# Replacing residues in a nanobody against Protease I

The target was Protease I from Pseudomonadota, possibly a single domain of the full protein. The nanobody sat on a largely acidic surface made of strands, loops and helical residues.

Target sequence: MADLSTRRVLILATNQFEESELFKPRQALLDAGAEVELASIDTDPIQGVVHDEEDGEQITPDMTLDEVDTHRYHALVIPGGVANPDTMRLQKRAIAIVREFMEEGKTVASICHGPWLLVEADVVKGKRMTSWPSVRTDLRNAGAEVVDEEVVVDGNLITSRNPDDLPAFNDALLKALDKVPEAA

Starting nanobody: QVQLQESGGGLVQAGGSLRLSCAASERISNFLAVGWFRQGPGKEREFAAAIRLAVDKTYYADSVKGRFTISRDNDKNTVYLQMNSLKPDDTAVYYCAAELRGVGKFGYKPEQYNYWGQGTQVTVSS

The predicted pose of the binder on its target:
């Protein structure tokens, strides 16, 4: 198990996030010693969902999007759900955060419908990636090389398809953070 | 099973200074916020200062702004309240309070904090 005690990871999510796609990466990072912080539209608790239908657990964000300083973080995690990324992609600050991570070459991990934020940020051209099946045409039209694999790593970008892929997704995320220089 | 222990209280003359410490039984990075509340003679417990740990933002009651400074030391799992220019009206039992990340919400009311220390007496003489 990697020792990530000097790493800080940011999660972006709002209501109707897919429960496992937030909590499992968060727990894997915490178990490895990383600091994990959640930013949302405001600091009210956000509601998880299971398979986009039944209510899951809630979690309180640590900060608002406007309070995020991207220079403090080594990685960005974007969980799925349907309404979560659909709402989040409308938030100009969320899109600016995505662009900042991608422009600086810092790890970005996105799963399921989470890649809608990458489409909105216009940062997928020429990237090899995957997503939930219905998002793949969006990615392709935005210029990505889309594949159907449980995890795709292209430089700093890690993508996966659905909750069944979480073991591979988390493994790739932990490995990417283990390689990051500590001086960041 | 979060435990908080205050120390540093005592008797001080007006205009003096004290530094209160709040030692936590676990990493303070696990907290959403740590706050200091105080209860003066015959008064309700009131907000004095707080820090939101993820964003390093500090908050102060108007009555203490400019005189009190809240800070933290992650390595020692401790939050401090530096109290300068103390006045007799600052006489109170000072309580450290904390709220866990993921569960609670930050605020200025005692009810929003689920974990409390036993309190430390600060007495400011004229």
């Amino acid at each position: 198990m990697a020792d990530l005690s000097t790493r800080r990871v940011l999660i972006l999510a709002t209501n109707q996030f897919e429960e496992s796609e937030l909590f499992k990466p968060r727990q894997a990072l915490l178990d490895a010693g990383a600091e994990v912080e959640l930013a949302s539209i405001d600091t009210d608790p956000i509601q998880g969902v299971v398979h986009d239908e039944e209510d899951g657990e809630q979690i309180t964000p640590d900060m608002t999007l406007d309070e995020v300083d991207t220079h403090r973080y080594h990685a960005l995690v974007i969980p799925g759900g349907v309404a979560n990324p659909d709402t989040m992609r409308l938030q100009k600050r969320a899109i600016a955060i995505v662009r900042e991570f991608m422009e600086e070459g810092k790890t970005v991990a996105s799963i399921c419908h989470g890649p809608w934020l990458l489409v909105e940020a216009d940062v997928v051209k020429g990237k090899r990636m995957t997503s939930w099946p219905s998002v793949r045409t969006d990615l392709r039209n935005a210029g990505a090389e889309v594949v159907d694999e449980e995890v795709v790593v292209d430089g700093n970008l890690i993508t996966s398809r659905n909750p069944d892929d979480l073991p591979a997704f988390n493994d790739a995320l932990l490995k990417a953070l283990d390689k990051v220089p500590e001086a960041a | 099973q979060v435990q908080l222990q205050e120390s540093g209280g005592g008797l001080v003359q007006a205009g003096g200074s004290l530094r209160l410490s709040c030692a936590a039984s676990e990493r303070i990075s696990n907290f959403l916020a740590v706050g200091w509340f105080r209860q003066g003679p015959g008064k309700e417990r009131e907000f004095a200062a707080a820090i939101r740990l993820a964003v390093d933002k500090t908050y102060y009651a108007d009555s203490v702004k400019g005189r009190f400074t809240i800070s933290r030391d992650n390595d020692k799992n401790t939050v401090y309240l530096q109290m300068n220019s103390l006045k007799p009206d600052d006489t109170a039992v000072y309580y450290c309070a904390a709220e866990l990340r993921g569960v609670g919400k930050f605020g200025y009311k005692p009810e929003q904090y689920n974990y409390w220390g036993q309190g430390t007496q600060v007495t400011v003489s004229s």

The site included target Glu35, Val36 and Glu37 on a strand, Asp44 and Thr60 through Met63 in loops, and Glu67 and Arg72 in helices. Numbering runs sequentially along each chain, without an antibody scheme. All structures and binding effects here were computed, and none was measured.

Each mutant was made from, and compared with, the best design so far, called the working design. Replacements are always in the binder.

## Mutant 1: L100Q and V103I

In the binder's CDR3, Leu100 had no lasting target contact and Val103 only grazed target Thr60. After L100Q and V103I, the binder was predicted to bind more tightly, and both were carried forward.

Gln100 still made no steady contact. The Ile103 backbone hydrogen-bonded to Thr60, while binder Gly104 lost its bond there. In CDR1, Arg27 gained hydrogen bonds to the backbones of target Ser5 and Gly33, and Ser29 packed against target Glu35. The binder may have settled slightly differently, but neither replacement could be credited alone.

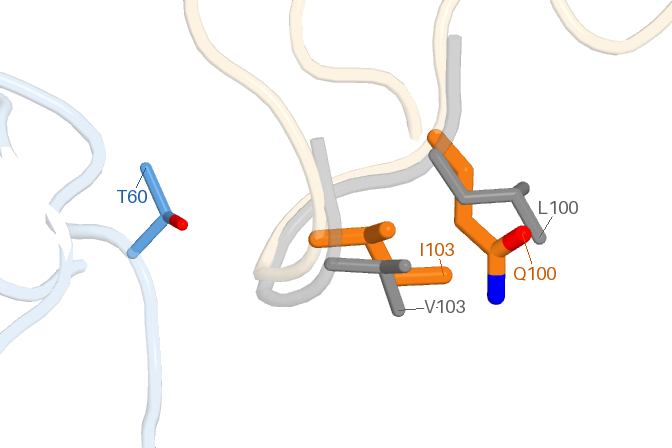
V103I and L100Q with target Thr60, showing old side chains in gray, new ones in orange and target residues in blue. Here and below, any dashes link polar atoms that lie close in one sampled model; the text goes by what most predictions agree on, which may be fewer bonds.

## Mutant 2: R101S and G104S

In CDR3, Arg101 lay against target Glu37 and Asp62 and formed salt bridges with both, while Gly104 brushed Thr60. Following R101S and G104S, the modelled complex was far less stable.

It had no reliable pose from which to read contacts. Serine has neither the reach nor the charge to bridge those carboxylates, a plausible cause, although G104S may have contributed.

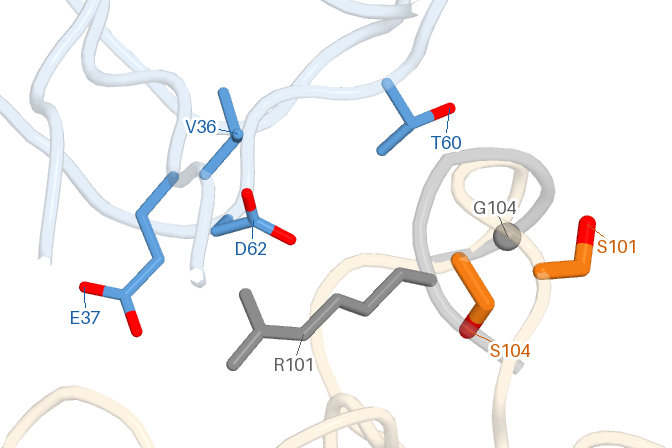
R101S and G104S laid onto the earlier pose, with target Val36, Glu37, Thr60 and Asp62.

## Mutant 3: V55H and R101N

Val55 in CDR2 rested on target Met63, and Arg101 paired with Glu37 and Asp62. The computed verdict on V55H with R101N was strongly detrimental.

The binder could not be placed with confidence. Asparagine can donate hydrogen bonds but is short and neutral, and histidine is more polar than the valine beside Met63. Either could have hurt.

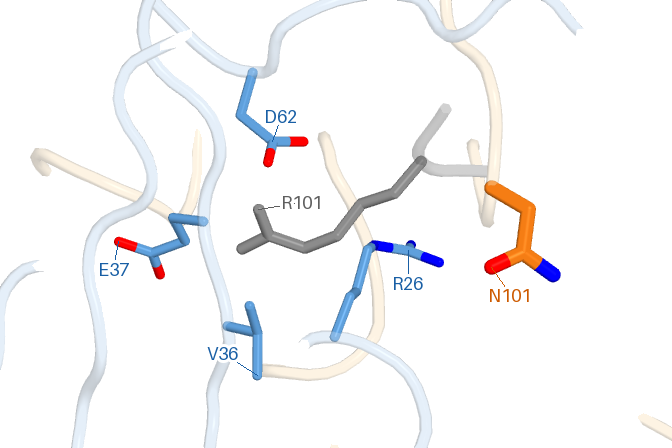
R101N laid onto the earlier pose, with target Arg26, Val36, Glu37 and Asp62.

## Mutant 4: S29K and N114H

Ser29 in CDR1 touched and hydrogen-bonded to target Glu35, whereas Asn114 in CDR3 had no steady contact. Together, S29K and N114H strengthened predicted binding and joined the working design.

Lys29 kept the packing and formed a salt bridge with Glu35, while His114 stayed clear of the target. Binder Lys57 now packed against Glu67, and Gly104 regained its bond to Thr60. Binder Arg27 lost its bonds to Ser5 and Gly33, and Leu53 lost a backbone bond to target Arg72. The new charge pair was a likely source of the gain, though it was not isolated.

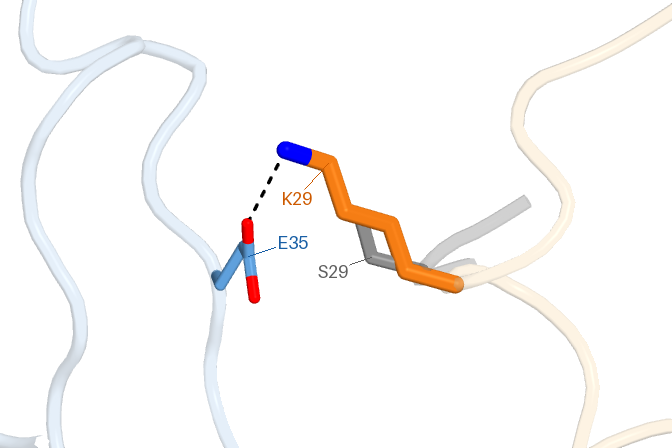
S29K beside target Glu35.

## Mutant 5: L32Y and R52K

Leu32 in CDR1 lightly touched target Pro61 and Asp62. Arg52 in CDR2 hydrogen-bonded to the Asp62 backbone and formed a salt bridge with Glu67. The model estimated that L32Y with R52K greatly diminished binding.

No dependable pose emerged. Lysine keeps the charge but lacks arginine's broad, flat hydrogen-bonding group, and tyrosine may have been too bulky. The two effects could not be separated.

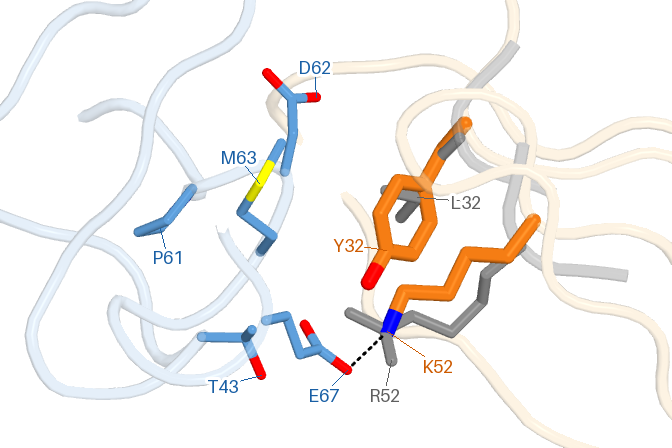
R52K and L32Y with target Thr43, Pro61, Asp62, Met63 and Glu67.

## Mutant 6: R52K and R101T

Arg52 linked the target's Asp62 backbone and Glu67. Arg101 hydrogen-bonded to the Val36 backbone, lay against Glu37 and Asp62, and paired with the Asp62 charge. As far as predicted binding went, R52K with R101T was highly detrimental.

The pose was uncertain. Both arginines that met Asp62 had been replaced, and threonine presumably could not span the gap from Val36 to Asp62.

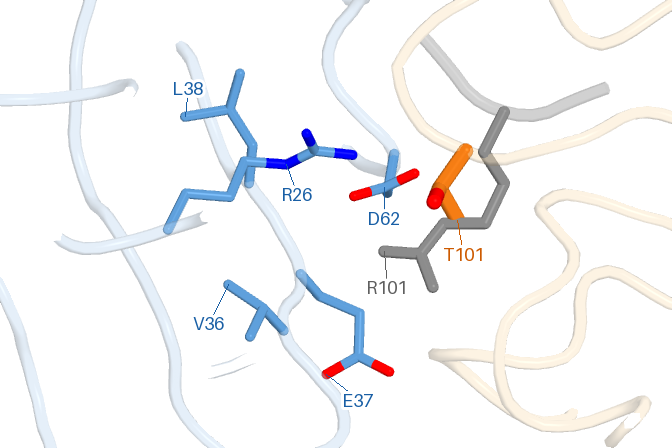
R101T with target Arg26, Val36, Glu37, Leu38 and Asp62.

## Mutant 7: R101L and G102S

Next to Arg101, which held target Val36, Glu37 and Asp62, binder Gly102 made a backbone-to-backbone hydrogen bond with Thr60. After R101L and G102S, the binder was expected to bind far more loosely.

The model found no convincing placement. Leucine offers packing but no polar group for an acidic patch, and serine may also have crowded the close backbone approach.

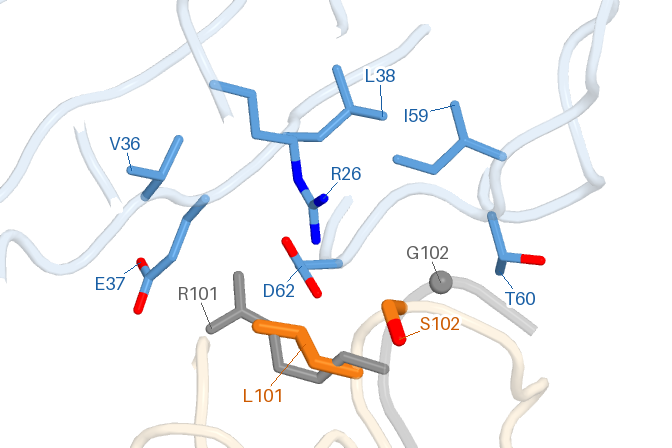
R101L and G102S laid onto the earlier pose, with target Val36, Glu37, Ile59, Thr60 and Asp62.

## Mutant 8: E99Q

Glu99 in CDR3 had no regular contact with the target. Following E99Q, the modelled complex was about equally stable, and the replacement was not kept.

Gln99 made no steady contact either. Binder Arg27 gained a bond to the Gly33 backbone and Lys105 packed against Thr43, while Lys57 stopped packing against Glu67. Removing this negative charge probably mattered little because it lay away from the acidic surface.

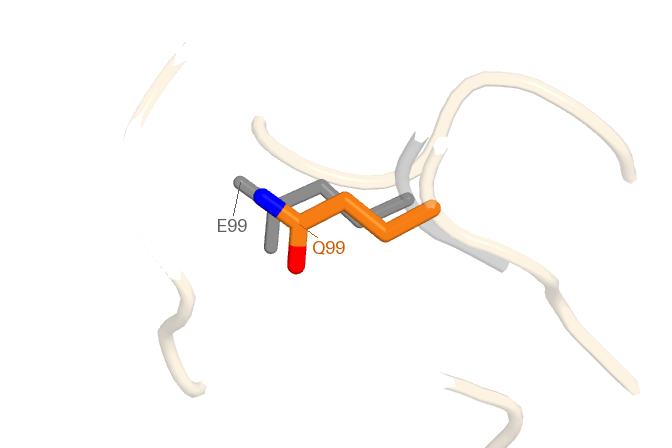
E99Q, with no target residue close enough to be drawn.

## Mutant 9: R52P

Arg52 tied CDR2 to target Glu67 and the Asp62 backbone. The prediction for R52P came out strongly detrimental.

No trustworthy pose remained. This single replacement showed that position 52 was sensitive, but proline both removes the side-chain interactions and constrains the backbone, so lost charge need not have been the whole explanation.

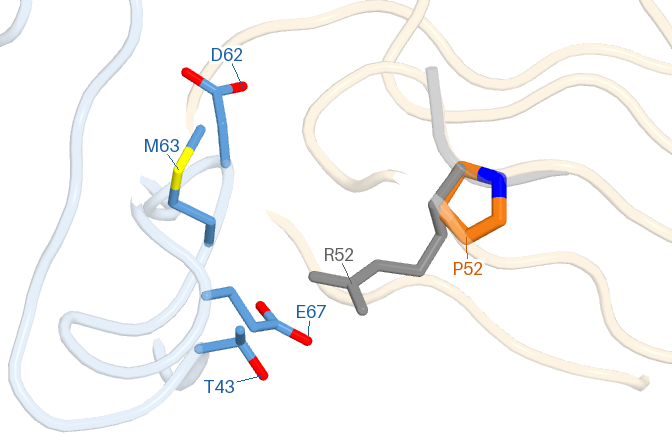
R52P laid onto the earlier pose, with target Thr43, Asp62, Met63 and Glu67.

## Mutant 10: L32F

Leu32 made only glancing contact with target Pro61 and Asp62. L32F greatly weakened predicted binding.

Phe32 packed against Asp62, and binder Ile103 gained a backbone bond to Thr60, so the contacts did not explain the loss. Perhaps the ring crowded a carboxylate that needed polar partners.

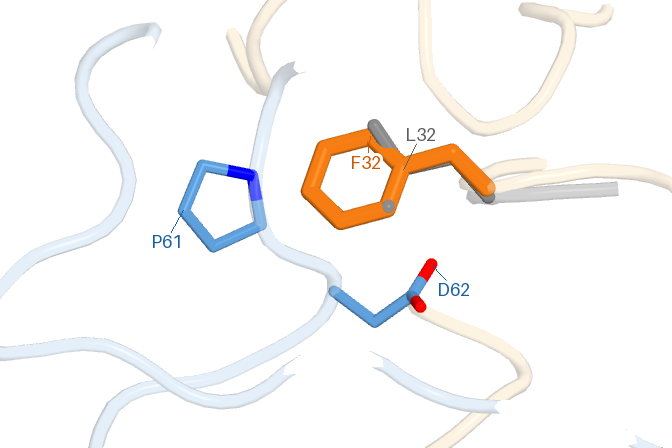
L32F beside target Pro61 and Asp62.

## Mutant 11: K29H

Lys29 lay along target Glu35 and formed a salt bridge with it. By the model's estimate, K29H diminished binding.

His29 still packed against Glu35 and added a hydrogen bond to Glu37, but the salt bridge was gone. A mostly neutral histidine seemed to suit this acidic strand less well than lysine.

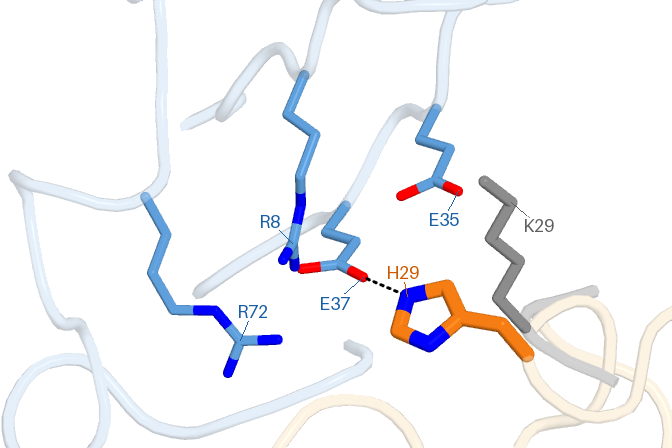
K29H with target Arg8, Glu35, Glu37 and Arg72.

## Mutant 12: L32K and L53Q

Leu32 skimmed target Pro61 and Asp62, and Leu53 in CDR2 just reached Arg72. For predicted binding, L32K with L53Q was severely detrimental.

The pose was unresolved, and such slight original contacts explained little. The leucines may have supported the binder's own loops. Adding a positive charge near Asp62 was not enough to make this pair work.

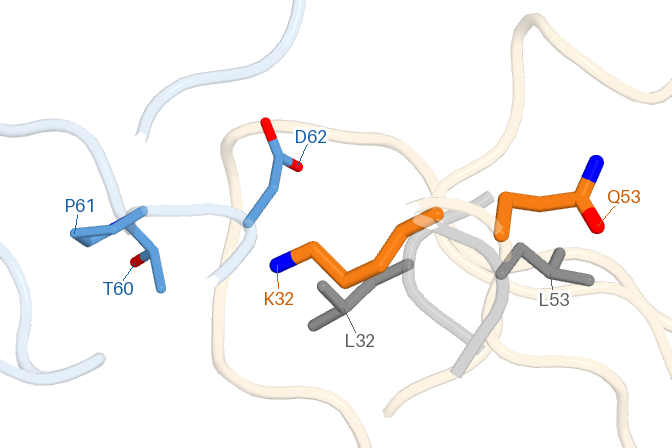
L32K and L53Q with target Thr60, Pro61 and Asp62.

## Mutant 13: R101Y and K105Y

Arg101 engaged target Val36, Glu37 and Asp62, and Lys105, further along CDR3, formed a salt bridge with Asp44. After R101Y and K105Y, predicted binding was much looser.

There was no credible pose. Tyrosine cannot supply either charge pair, which likely mattered, though the cost could not be divided between the positions.

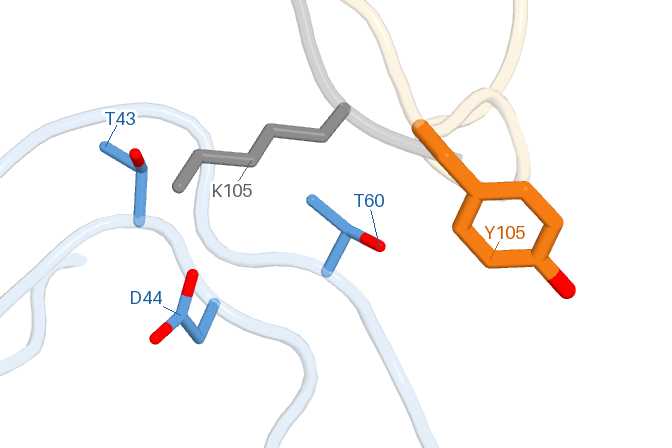
K105Y laid onto the earlier pose, with target Thr43, Asp44 and Thr60.

## Mutant 14: A54I

Ala54 in CDR2 touched target Glu37, and its backbone hydrogen-bonded to Arg72. Following A54I, the computed complex was more stable, and this mutant became the working design.

Ile54 packed against both Glu37 and Asp62. The Arg72 bond disappeared, as did binder Lys29's packing and salt bridge with Glu35, leaving Lys29 near the like-charged target Arg8. The larger side chain probably filled space along the carbon portions of the two acids well enough to outweigh those losses.

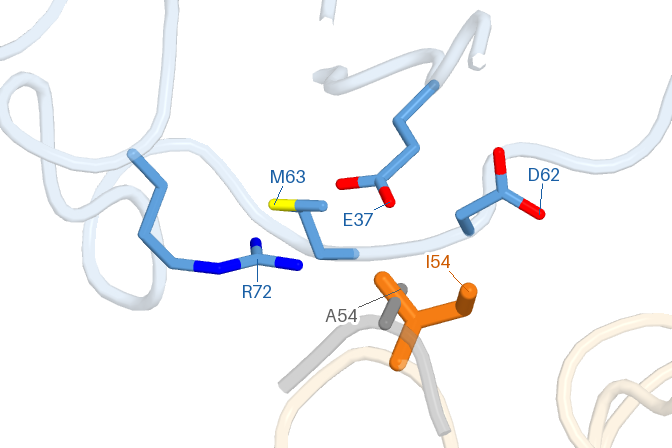
A54I with target Glu37, Asp62, Met63 and Arg72.

## Mutant 15: G102Y

Gly102 hydrogen-bonded to target Thr60 through its backbone. The model judged G102Y highly detrimental to binding.

It could not settle on a pose. Glycine allows close approach and backbone angles that other residues disfavor, and tyrosine probably sacrificed one or both.

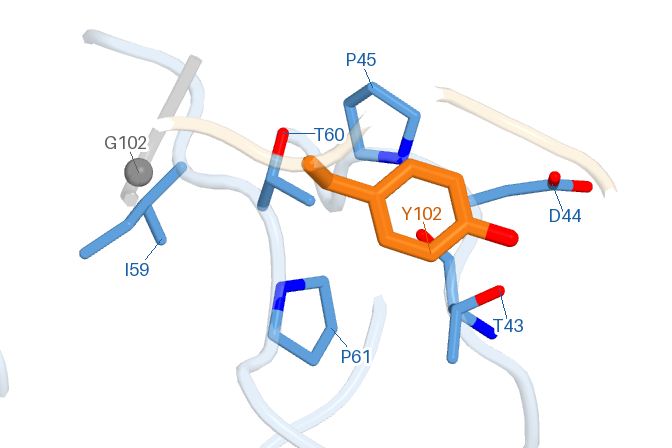
G102Y laid onto the earlier pose, with target Asp44, Pro45, Ile59, Thr60 and Pro61.

## Mutant 16: R101F

Arg101 bonded to the target's Val36 backbone and formed a salt bridge with Asp62. R101F sharply weakened predicted binding.

Confidence in the pose was lost with this replacement alone. Phenylalanine keeps bulk and a flat surface, so the result suggested that charge and hydrogen bonding were what counted, consistent with every other replacement at 101.

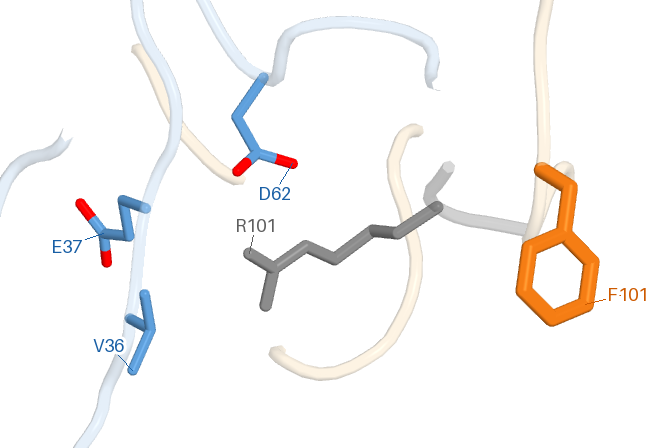
R101F laid onto the earlier pose, with target Val36, Glu37 and Asp62.

## Mutant 17: I54K and G102N

Ile54 rested against target Glu37 and Asp62, and the Gly102 backbone held Thr60. The model estimated that I54K with G102N reduced binding substantially.

Yet Lys54 kept the packing, formed salt bridges with Glu35 and Glu37, and bonded through its backbone to Arg72. Asn102 still bonded to Thr60 and also reached target Arg26 and Ile59. Binder Lys29 moved away from Arg8 and replaced Arg27 as a partner of Glu35. These contacts did not account for the drop. Strain from losing glycine would fit the other results at 102, but Lys54 could not be cleared.

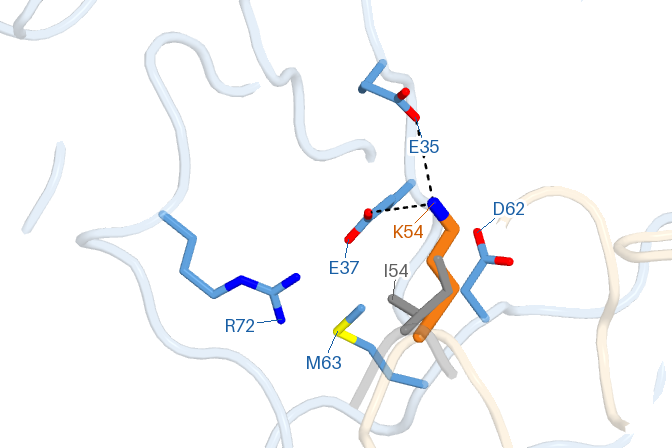
I54K with target Glu35, Glu37, Asp62, Met63 and Arg72.

## Mutant 18: K29S and K105R

Lys29 sat near the positive charge of target Arg8, while Lys105 paired with Asp44. As far as modelled binding went, K29S with K105R was detrimental.

Ser29 made no steady contact, and Arg105 kept the salt bridge. Relieving the apparent repulsion brought no net gain. Lysine at 29 may still have offered longer-range attraction to the acidic strand, or arginine may have fitted less well at 105.

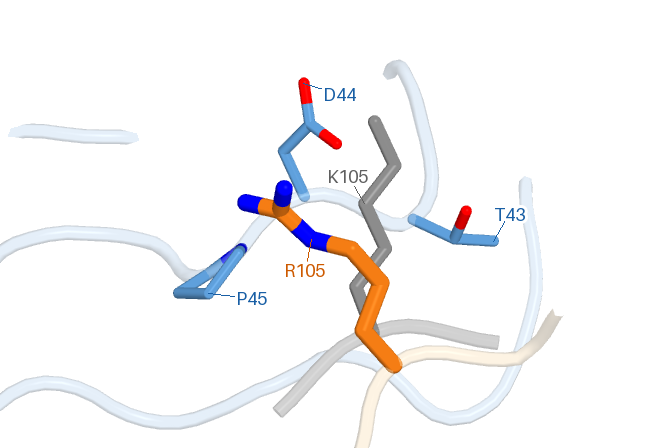
K105R with target Thr43, Asp44 and Pro45.

## What the predictions favor against this target

The best design was mutant 14, carrying S29K, A54I, L100Q, V103I and N114H. It had a confidently modelled interface and was predicted to bind far better than the start.

Final nanobody: QVQLQESGGGLVQAGGSLRLSCAASERIKNFLAVGWFRQGPGKEREFAAAIRLIVDKTYYADSVKGRFTISRDNDKNTVYLQMNSLKPDDTAVYYCAAEQRGIGKFGYKPEQYHYWGQGTQVTVSS

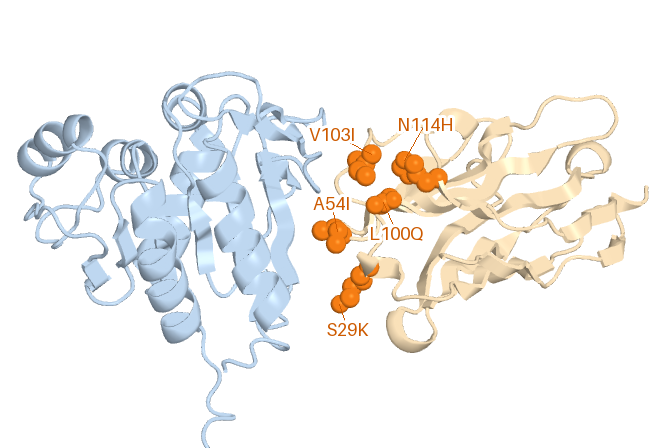
The whole final complex, with the target pale blue, the binder pale orange and side chains that differ from the start as orange spheres.

The predictions favored long, positive side chains facing the target's acids. The best support was for binder Arg101, spanning Asp62 and the Val36 backbone, followed by Arg52 at Glu67. Binder Arg27, Lys57 and Lys105 paired with Glu35, Glu67 and Asp44, though their individual worth was not isolated. Lysine was preferred to histidine at 29, even though its salt bridge did not survive in the final design.

Among these charges, the model favored aliphatic packing from binder Ile54 against Glu37 and Asp62, with Val55 alongside on Met63 and Glu67. Target Thr60 was held by the backbones of binder Gly102 and Gly104, and glycine looked especially important at 102.

The predictions argued against neutral residues at 101, proline at 52, a side chain at 102 and an aromatic ring in place of Leu32. Extra contacts were no guarantee, since mutants 10 and 17 both gained some and were still predicted to bind far worse.